The surface this antibody Fv covers is a largely hydrophobic helical patch, together with the neighbouring strands and the short loops beside them. It belongs to a polyhydroxyalkanoic acid system family protein from Gammaproteobacteria. Nothing here is measured: every structure and outcome is a computed prediction.

Target sequence: MADIQLSKSHQMTQQEARSKVDELTQQLETDLGLSTKWLDDNRLSFERSGAKGLITLQEQQVTVEVKLGFLLKAMKGTIEKELEKSLTQAFS

Starting design: VH: EVQLVESGGGVVQPGGSLRLSCAVSGFIFSDYHMHWVRQAPGKGLDWVSLIFGFLGATYYADSVKGRFTISRDSSKNSLYLQMNSLRTEDTALYYCAKITVGEDDLDIVTIDIWGQGTMVTVSS VL: DIQMTQSPSSLSASVGDRVTITCRASQSIGGQLNWYQQKPGKAPKLLIYVTSRLASGVPSRFSGSGSGTDFTLTISSLQPEDFATYYCQQELSQPATFGPGTKVDIK

Predicted structure:
């Protein structure tokens, strides 16, 4: 079960949406030290010590799911707010 | 290989200040959570402070809160502990230590890498 | 904060003895309990994590057991290099508190 689950609608092509995810993850790698990896054309995994996440691209929706270990659960609200802000900015 | 090397210890009078450093090698510093743990001569281990690699949130033991500040500088791969208003009970060997979290089970948390410590003596 | 206690505070034993050290938490920590060995002048070394899992390179004479609030470290046949102080530590919540230690000395 994911501790955080966020979604945003979009009207982009897959290519455009993928480019936005690359921009988002580059910013997150710089700001938060995440390690990222595309699993296939539509799914990007990201991780950092104590957290794992998945970004899934669909035709009209992007979904972000994050699982947090014990060490980071106290920061769930802060993490969720930052992710939602970043997702809204990328897919607005 | 991951290594941690503490420095900055010394002898200081009560009320004085010291800044401890922990040089980190062998991993991307910003990805990891770090502790300062201390041990008074002949005593047990005493948790001091934590900095999360994620977002840089910080936590302190009640005994040092308001006097000590943990920080990091990722460009120098270094962790710091600024110690102000030192008291004789702060006399201890100070270790920096890395927290490791399991890849498959995020709830496995260990302190598996320790430096050799730097000695702080607070006396007149 | 979760308080940790250890028993005994010290013990004397001979090479070949079976040694048992206990650790108790003030509230349930499930299985989030680690054991560390510390020799004089050295940094602590992780022995056991998650109650019973041996860290890399730790001899099989070390074992851990327990759950909830009560935990045990056992050395099945004490060796000369095992004379040290042993600390338990909970990692369920911060602050990640340590037990006061159990010193194992030569008899």
């Amino acid at each position: 079960m994911a501790d955080i689950q966020l979604s945003k609608s979009h009207q982009m092509t897959q290519q455009e949406a993928r480019s936005k995810v690359d921009e988002l993850t580059q910013q997150l790698e710089t700001d938060l030290g995440l390690s990222t990896k595309w699993l296939d054309d539509n799914r990007l995994s990201f991780e950092r010590s104590g957290a794992k996440g998945l970004i899934t691209l669909q035709e009209q929706q992007v979904t972000v799911e994050v699982k947090l270990g014990f060490l980071l659960k106290a920061m769930k609200g802060t993490i969720e707010k930052e992710l939602e802000k970043s997702l809204t900015q990328a897919f607005s | 290989e991951v290594q941690l090397v503490e420095s900055g210890g010394g002898v200081v009078q009560p009320g004085g200040s010291l800044r401890l450093s922990c040089a980190v090698s062998g991993f991307i510093f910003s990805d990891y959570h770090m502790h300062w743990v201390r041990q008074a001569p002949g005593k047990g281990l005493d948790w001091v402070s934590l900095i999360f690699g994620f977002l840089g949130a910080t936590y302190y033991a009640d005994s040092v809160k308001g006097r000590f500040t943990i920080s990091r500088d990722s460009s120098k791969n270094s962790l710091y502990l600024q110690m102000n208003s030192l008291r004789t009970e702060d006399t201890a060997l100070y270790y920096c230590a890395k927290i490791t979290v399991g890849e498959d089970d995020l709830d496995i948390v260990t302190i598996d890498i320790w430096g050799q410590g730097t000695m702080v003596t607070v006396s007149s | 904060d979760i308080q940790m206690t250890q028993s005994p505070s010290s013990l004397s034993a001979s090479v070949g003895d079976r040694v048992t050290i206990t650790c108790r938490a003030s509230q349930s920590i499930g299985g989030q309990l680690n054991w560390y060995q510390q020799k004089p002048g050295k940094a602590p070394k992780l022995l056991i994590y998650v109650t019973s899992r041996l860290a890399s390179g730790v001899p099989s004479r070390f074992s851990g057991s327990g759950s909830g609030t009560d935990f045990t470290l056992t050395i099945s046949s004490l060796q000369p290099e095992d004379f040290a102080t042993y600390y338990c530590q909970q990692e369920l919540s911060q602050p990640a508190t340590f037990g006061p230690g159990t010193k194992v000395d030569i008899k």

The prefixes H: and L: mark the binder's heavy and light chains, and unprefixed residues are the target's. Numbering runs sequentially along each chain, not by an antibody scheme. Each step is compared with the template, the best design so far. The first template is the starting design, which cannot be placed reliably on the target.

Step 1. Does the H:L106M variant enhance predicted binding to the target?

Prediction: No, it reduces binding. Flexible methionine replaces branched leucine in CDR-H3. Neither version settles into a dependable position, so contacts cannot explain the decline.

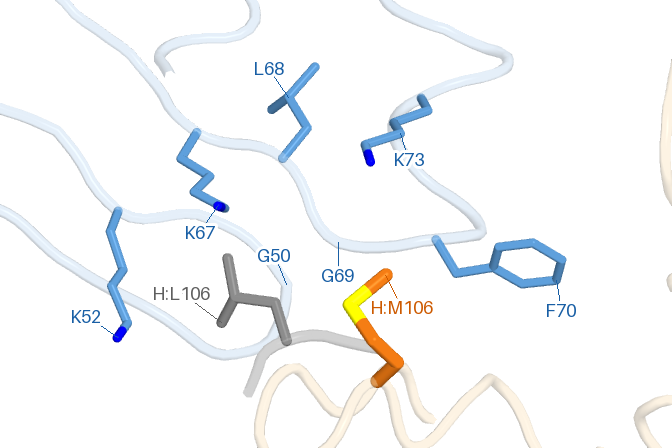
H:L106M, with the old side chain in gray, the new one in orange, and target residues including Gly50, Lys52 and Phe70 in blue. Here and below, any dashes link polar atoms that lie close in one sampled model; the description keeps to bonds found in a majority of the models.

Step 2. Does H:L106F confer improved recognition of the target?

Prediction: No, recognition worsens. The same CDR-H3 position receives a larger, aromatic side chain, and the binder's placement stays uncertain.

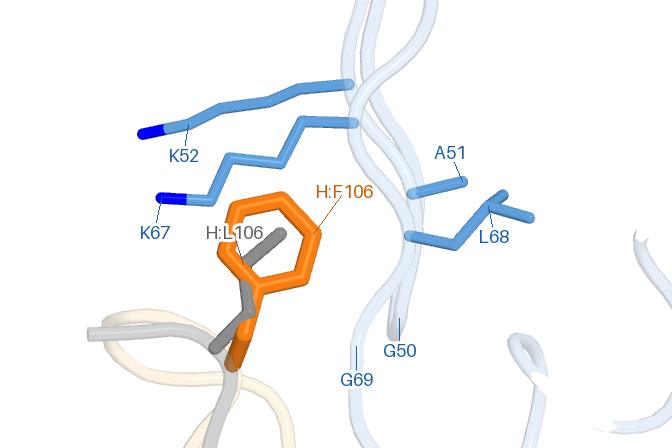
H:L106F with target residues Gly50 to Lys52 and Lys67 to Gly69.

Step 3. Is the H:L106Q variant classified as affinity-enhancing, affinity-reducing or neutral in the modelled complex?

Prediction: Affinity-reducing. A polar amide also does worse than H:Leu106, again with no trustworthy interface to interpret. The starting design remains the template.

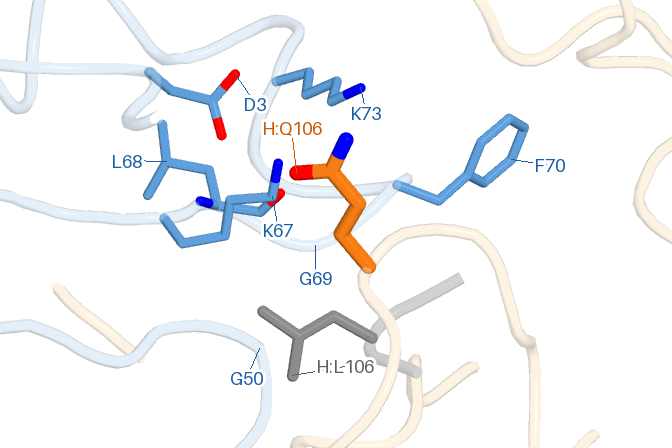
H:L106Q with target residues including Gly50, Lys67 and Phe70.

Step 4. Does H:G53A + H:I99L bring about stronger predicted binding than the template's?

Prediction: Yes, stronger binding results, and the binder now takes a defined position. In CDR-H3, H:Leu99 rests against Leu71 of the helical patch, a natural hydrophobic pairing. In CDR-H2, H:Ala53 only grazes Arg48, though replacing glycine may also steady the loop. Neither substitution can be credited separately, and both enter the template.

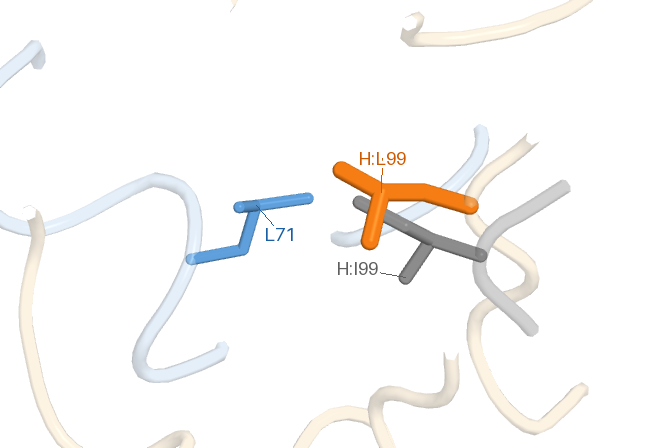
H:I99L with the target's Leu71.

Step 5. What effect does H:D107N have on how well the binder recognises the target?

Prediction: Recognition looks essentially the same. At this CDR-H3 position, aspartate and asparagine both lie against Phe70 and hydrogen-bond to its backbone, suggesting that the negative charge is dispensable. The template is unchanged.

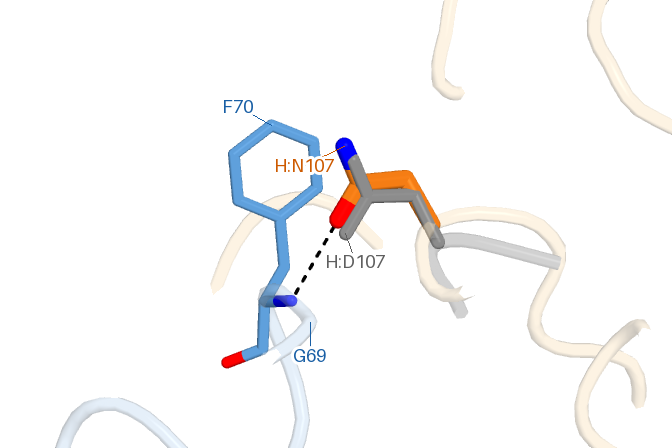
H:D107N with the target's Gly69 and Phe70.

Step 6. Is H:F54S expected to be affinity-enhancing or affinity-reducing?

Prediction: Expected to be reducing. H:Phe54 of CDR-H2 nestles among Leu32, Arg48, Leu72 and Ile79, whereas the serine variant has no reliable placement. A small polar side chain probably cannot cover this mostly hydrophobic site. Phenylalanine stays.

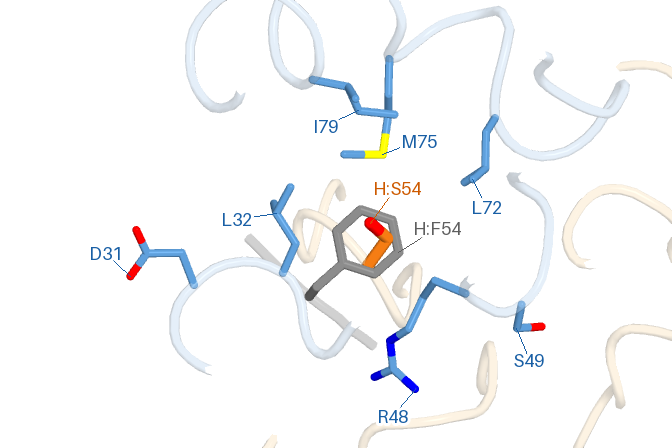
H:F54S laid onto the template's pose, with target residues including Leu32, Arg48, Leu72 and Ile79.

Step 7. Does the H:L106I + H:D107N variant enhance predicted binding to the target?

Prediction: Yes, it enhances binding. Like the leucine before it, H:Ile106 lies across Gly50, Ala51, Lys52, Lys67, Leu68 and Gly69, while H:Asn107 preserves both interactions with Phe70. Since H:D107N alone is neutral, the gain seems to come from isoleucine or from the pairing. Branching nearer the backbone may suit this strand-and-loop surface, but the unchanged contacts cannot confirm that. Both substitutions carry forward.

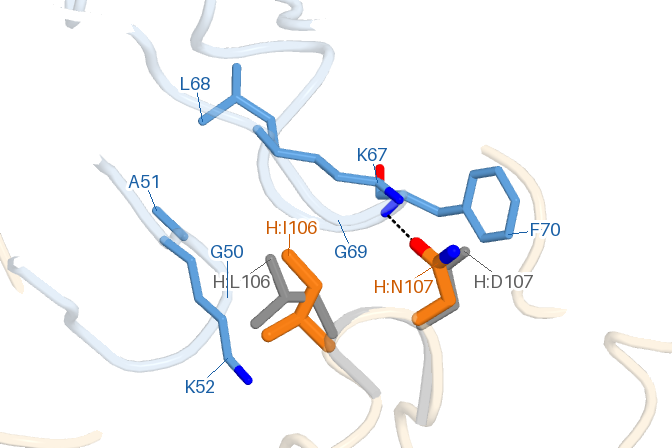
H:L106I + H:D107N with target residues Gly50 to Lys52 and Lys67 to Phe70.

Step 8. Does H:E103P confer improved recognition of the target?

Prediction: No, recognition worsens sharply. H:Glu103 in CDR-H3 uses its backbone to hydrogen-bond with Lys52, and with proline the binder loses its defined position. Proline lacks an amide hydrogen and restricts backbone angles, either of which could upset this part of the loop. It is not kept.

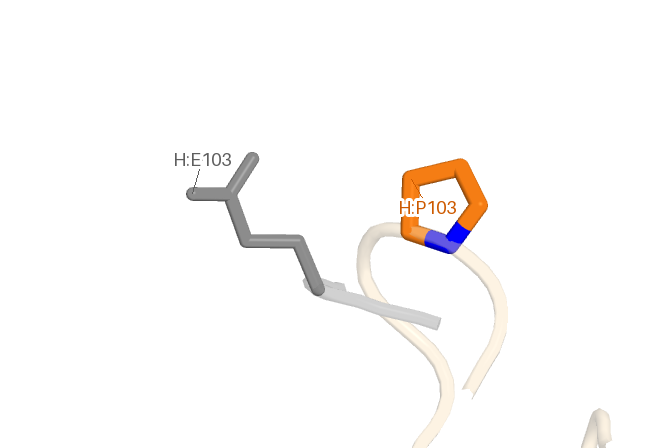
H:E103P, with no target residue near enough to be drawn.

Step 9. Is the L:A96Y variant classified as affinity-enhancing, affinity-reducing or neutral in the modelled complex?

Prediction: Strongly affinity-reducing. L:Ala96 in CDR-L3 makes no consistent contact with the target, yet tyrosine leaves the whole placement uncertain. The bulky ring may disturb neighbouring interface residues. Alanine stays.

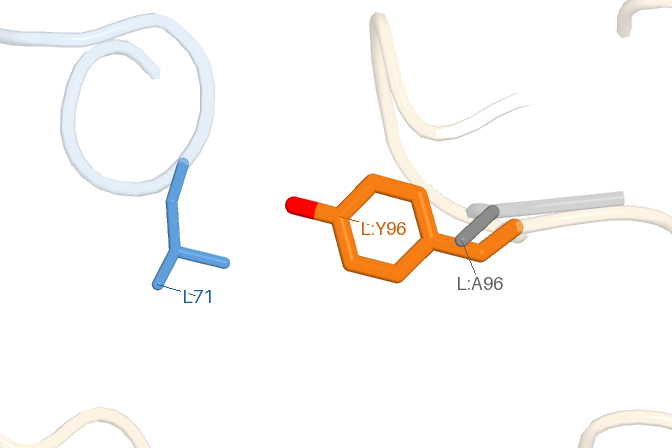
L:A96Y laid onto the template's pose, with the target's Leu71.

Step 10. Does H:A57G + L:A96Y bring about stronger predicted binding than the template's?

Prediction: No, binding weakens greatly. H:Ala57 in CDR-H2 sits against Met75 in the template, but the variant cannot be placed with confidence. L:A96Y alone produces a similar loss, so this says little about the glycine. The pair is discarded.

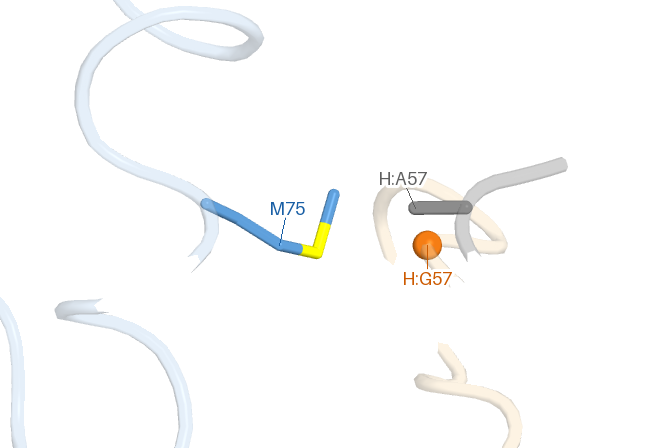
H:A57G laid onto the template's pose, with the target's Met75.

Step 11. How does L:Q94L affect the binder's recognition of the target?

Prediction: Recognition suffers badly. L:Gln94 in CDR-L3 only brushes Leu71, yet exchanging its polar amide for a hydrophobic branch leaves no dependable pose. So faint a contact does not explain so large a loss, and glutamine may help shape the loop. It remains in the template.

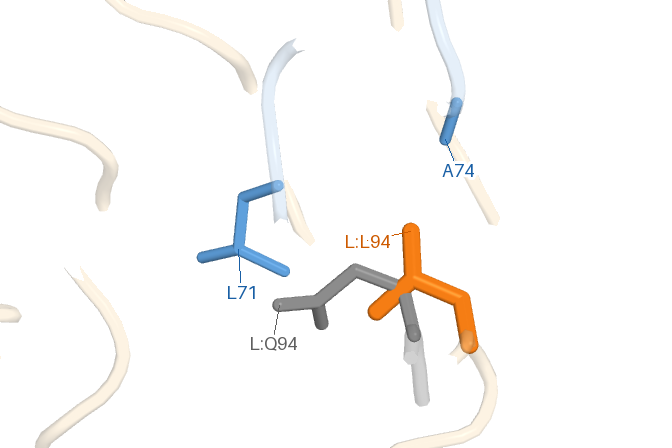
L:Q94L with the target's Leu71 and Ala74.

Step 12. Is H:Y59M expected to be affinity-enhancing or affinity-reducing?

Prediction: Expected to be enhancing. H:Tyr59 in CDR-H2 presses against Ala74 and hydrogen-bonds to its backbone. Methionine gives up that bond and scarcely reaches Ala74, but L:Gln94 now settles against Leu71. The slimmer, more flexible side chain may let the helix seat better against the light chain. H:Met59 joins the template.

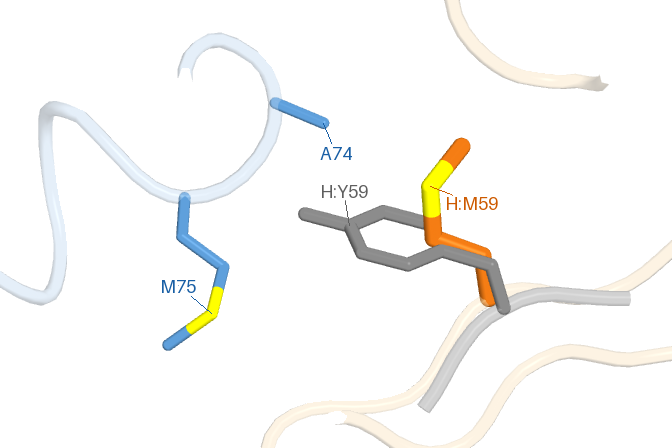
H:Y59M with the target's Ala74 and Met75.

Step 13. Does the H:F54I + H:N107D variant enhance predicted binding to the target?

Prediction: No, binding is about the same. H:Phe54 in this template meets Arg48, Leu72, Met75 and Ile79. Isoleucine keeps the last two and adds Leu32, while H:Asp107 engages Phe70 as asparagine does. An aromatic ring thus appears unnecessary at position H:54, at least in this pairing. The template stands.

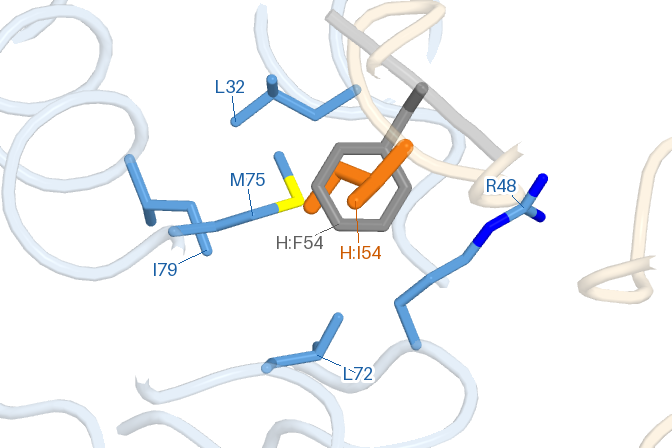
H:F54I with the target's Leu32, Arg48, Leu72, Met75 and Ile79.

Step 14. Does H:F54L + L:Q32L confer improved recognition of the target?

Prediction: No, recognition worsens. H:Leu54 retains Arg48, Met75 and Ile79 but loses Leu72. In CDR-L1, L:Leu32 lies against Phe70 as glutamine does, though without a polar group. Elsewhere, H:Ile106 loses touch with Ala51. Either substitution could be responsible, and neither is kept.

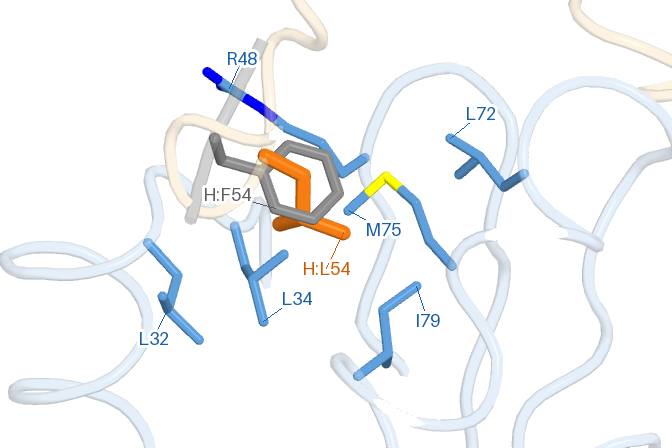
H:F54L with target residues including Arg48, Leu72, Met75 and Ile79.

Step 15. Is the L:E91T variant classified as affinity-enhancing, affinity-reducing or neutral in the modelled complex?

Prediction: Strongly affinity-reducing. L:Glu91 in CDR-L3 just skims Phe70, whereas threonine makes fuller contact. H:Val109 and L:Gln94 also gain contact with Phe70, but H:Asn107, L:Gln32 and L:Leu92 lose their packing against it. The original arrangement around this ring seems to suit it much better, and glutamate stays.

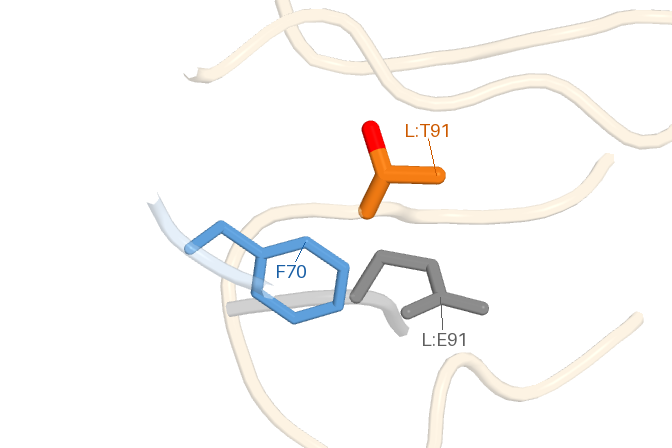
L:E91T with the target's Phe70.

Step 16. Does H:A57G bring about stronger predicted binding than the template's?

Prediction: Yes, stronger binding results. Removing alanine's methyl group reduces the contact with Met75 to a light touch, so contacts do not explain the gain. Glycine may allow CDR-H2 a more comfortable backbone shape. The result fits L:A96Y being the cause of the loss in step 10, although the template differs. H:Gly57 carries forward.

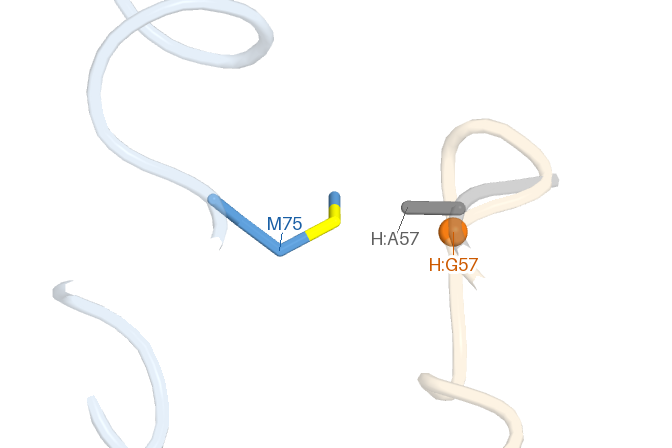
H:A57G with the target's Met75.

Step 17. What effect does H:V101I have on how well the binder recognises the target?

Prediction: Recognition looks essentially the same. H:Val101 in CDR-H3 rests on Ser49, and the longer isoleucine reaches Gly50 as well. However, the backbones of H:Glu103 and H:Asp104 lose their hydrogen bonds to Lys52, which plausibly cancels the added packing. Valine is retained.

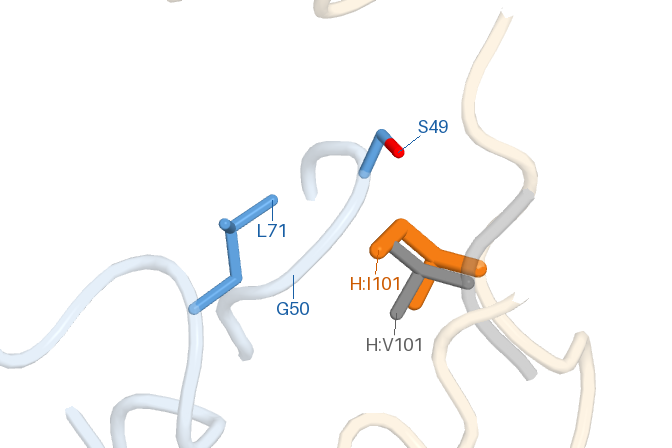
H:V101I with the target's Ser49, Gly50 and Leu71.

Step 18. Is L:A96Y, on the present template, expected to be affinity-enhancing or affinity-reducing?

Prediction: Expected to be reducing. This time the binder holds a defined position, and tyrosine reaches Leu71 where alanine has no steady contact. L:Gln94 loses its own contact with Leu71, suggesting that the two side chains compete for space. Tyrosine is again left out.

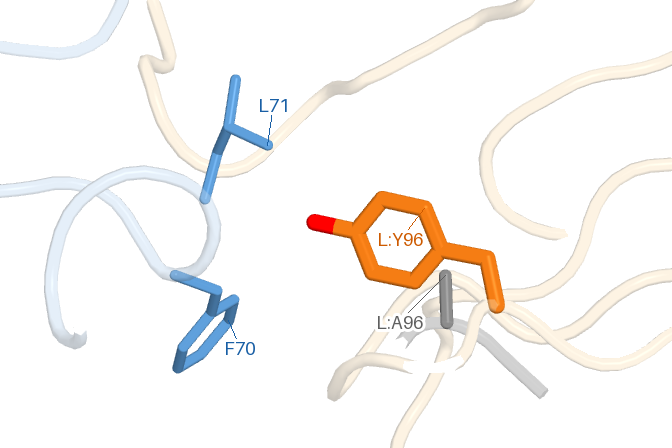
L:A96Y with the target's Phe70 and Leu71.

The best design overall is the template from step 16, carrying H:G53A + H:A57G + H:Y59M + H:I99L + H:L106I + H:D107N. It is predicted to be far better than the starting design, and its interface is modelled with moderate confidence.

Final design: VH: EVQLVESGGGVVQPGGSLRLSCAVSGFIFSDYHMHWVRQAPGKGLDWVSLIFAFLGGTMYADSVKGRFTISRDSSKNSLYLQMNSLRTEDTALYYCAKLTVGEDDINIVTIDIWGQGTMVTVSS VL: DIQMTQSPSSLSASVGDRVTITCRASQSIGGQLNWYQQKPGKAPKLLIYVTSRLASGVPSRFSGSGSGTDFTLTISSLQPEDFATYYCQQELSQPATFGPGTKVDIK

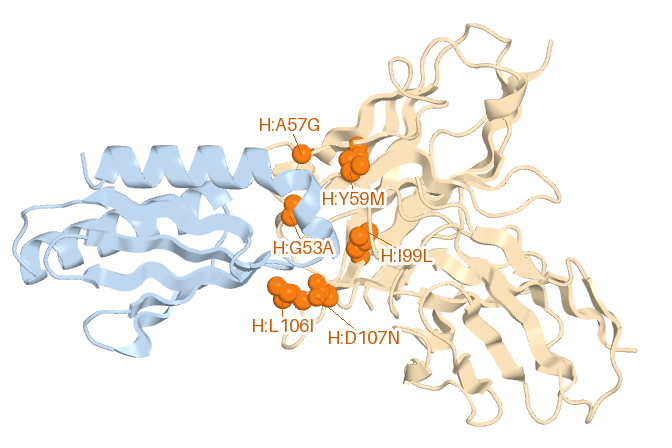
The whole final complex, with the target in pale blue, the binder in pale orange, and side chains that differ from the start as orange spheres.

On this target's helical patch, the predictions favor hydrophobic cover. H:Phe52 meets Leu71, Leu72 and Met75, H:Leu55 spans Leu32, Met75, Thr78, Ile79 and Glu82, and H:Leu99 meets Leu71. Position H:54 suits a substantial hydrophobic side chain near Ile79, with phenylalanine retained and isoleucine tolerated in the pairing tried. Nearby, less bulk is favored: glycine at H:57 and methionine at H:59.

Along the strands and loops, the favored design combines packing by the branched H:Val101 and H:Ile106 with polar contacts. The backbones of H:Glu103 and H:Asp104 hydrogen-bond to Lys52. Arg48 forms a salt bridge with H:Asp31 and a hydrogen bond with the backbone of H:Ser30, while H:His33 bonds to the backbone of Ser49. These CDR-H1 roles, like those of H:Phe52 and H:Leu55, are untested by substitution. Phe70 is held by L:Gln32, L:Leu92 and a hydrogen-bonding asparagine or aspartate at H:107, and L:Gln94 rests against Leu71.

The predictions argue against serine at H:54, proline at H:103 and, at least in the starting design, methionine, phenylalanine or glutamine at H:106. In CDR-L3 they disfavor threonine at L:91, leucine at L:94 and tyrosine at L:96. Above all, they favor preserving the arrangement around Phe70, Leu71 and Lys52 over adding a contact at its expense.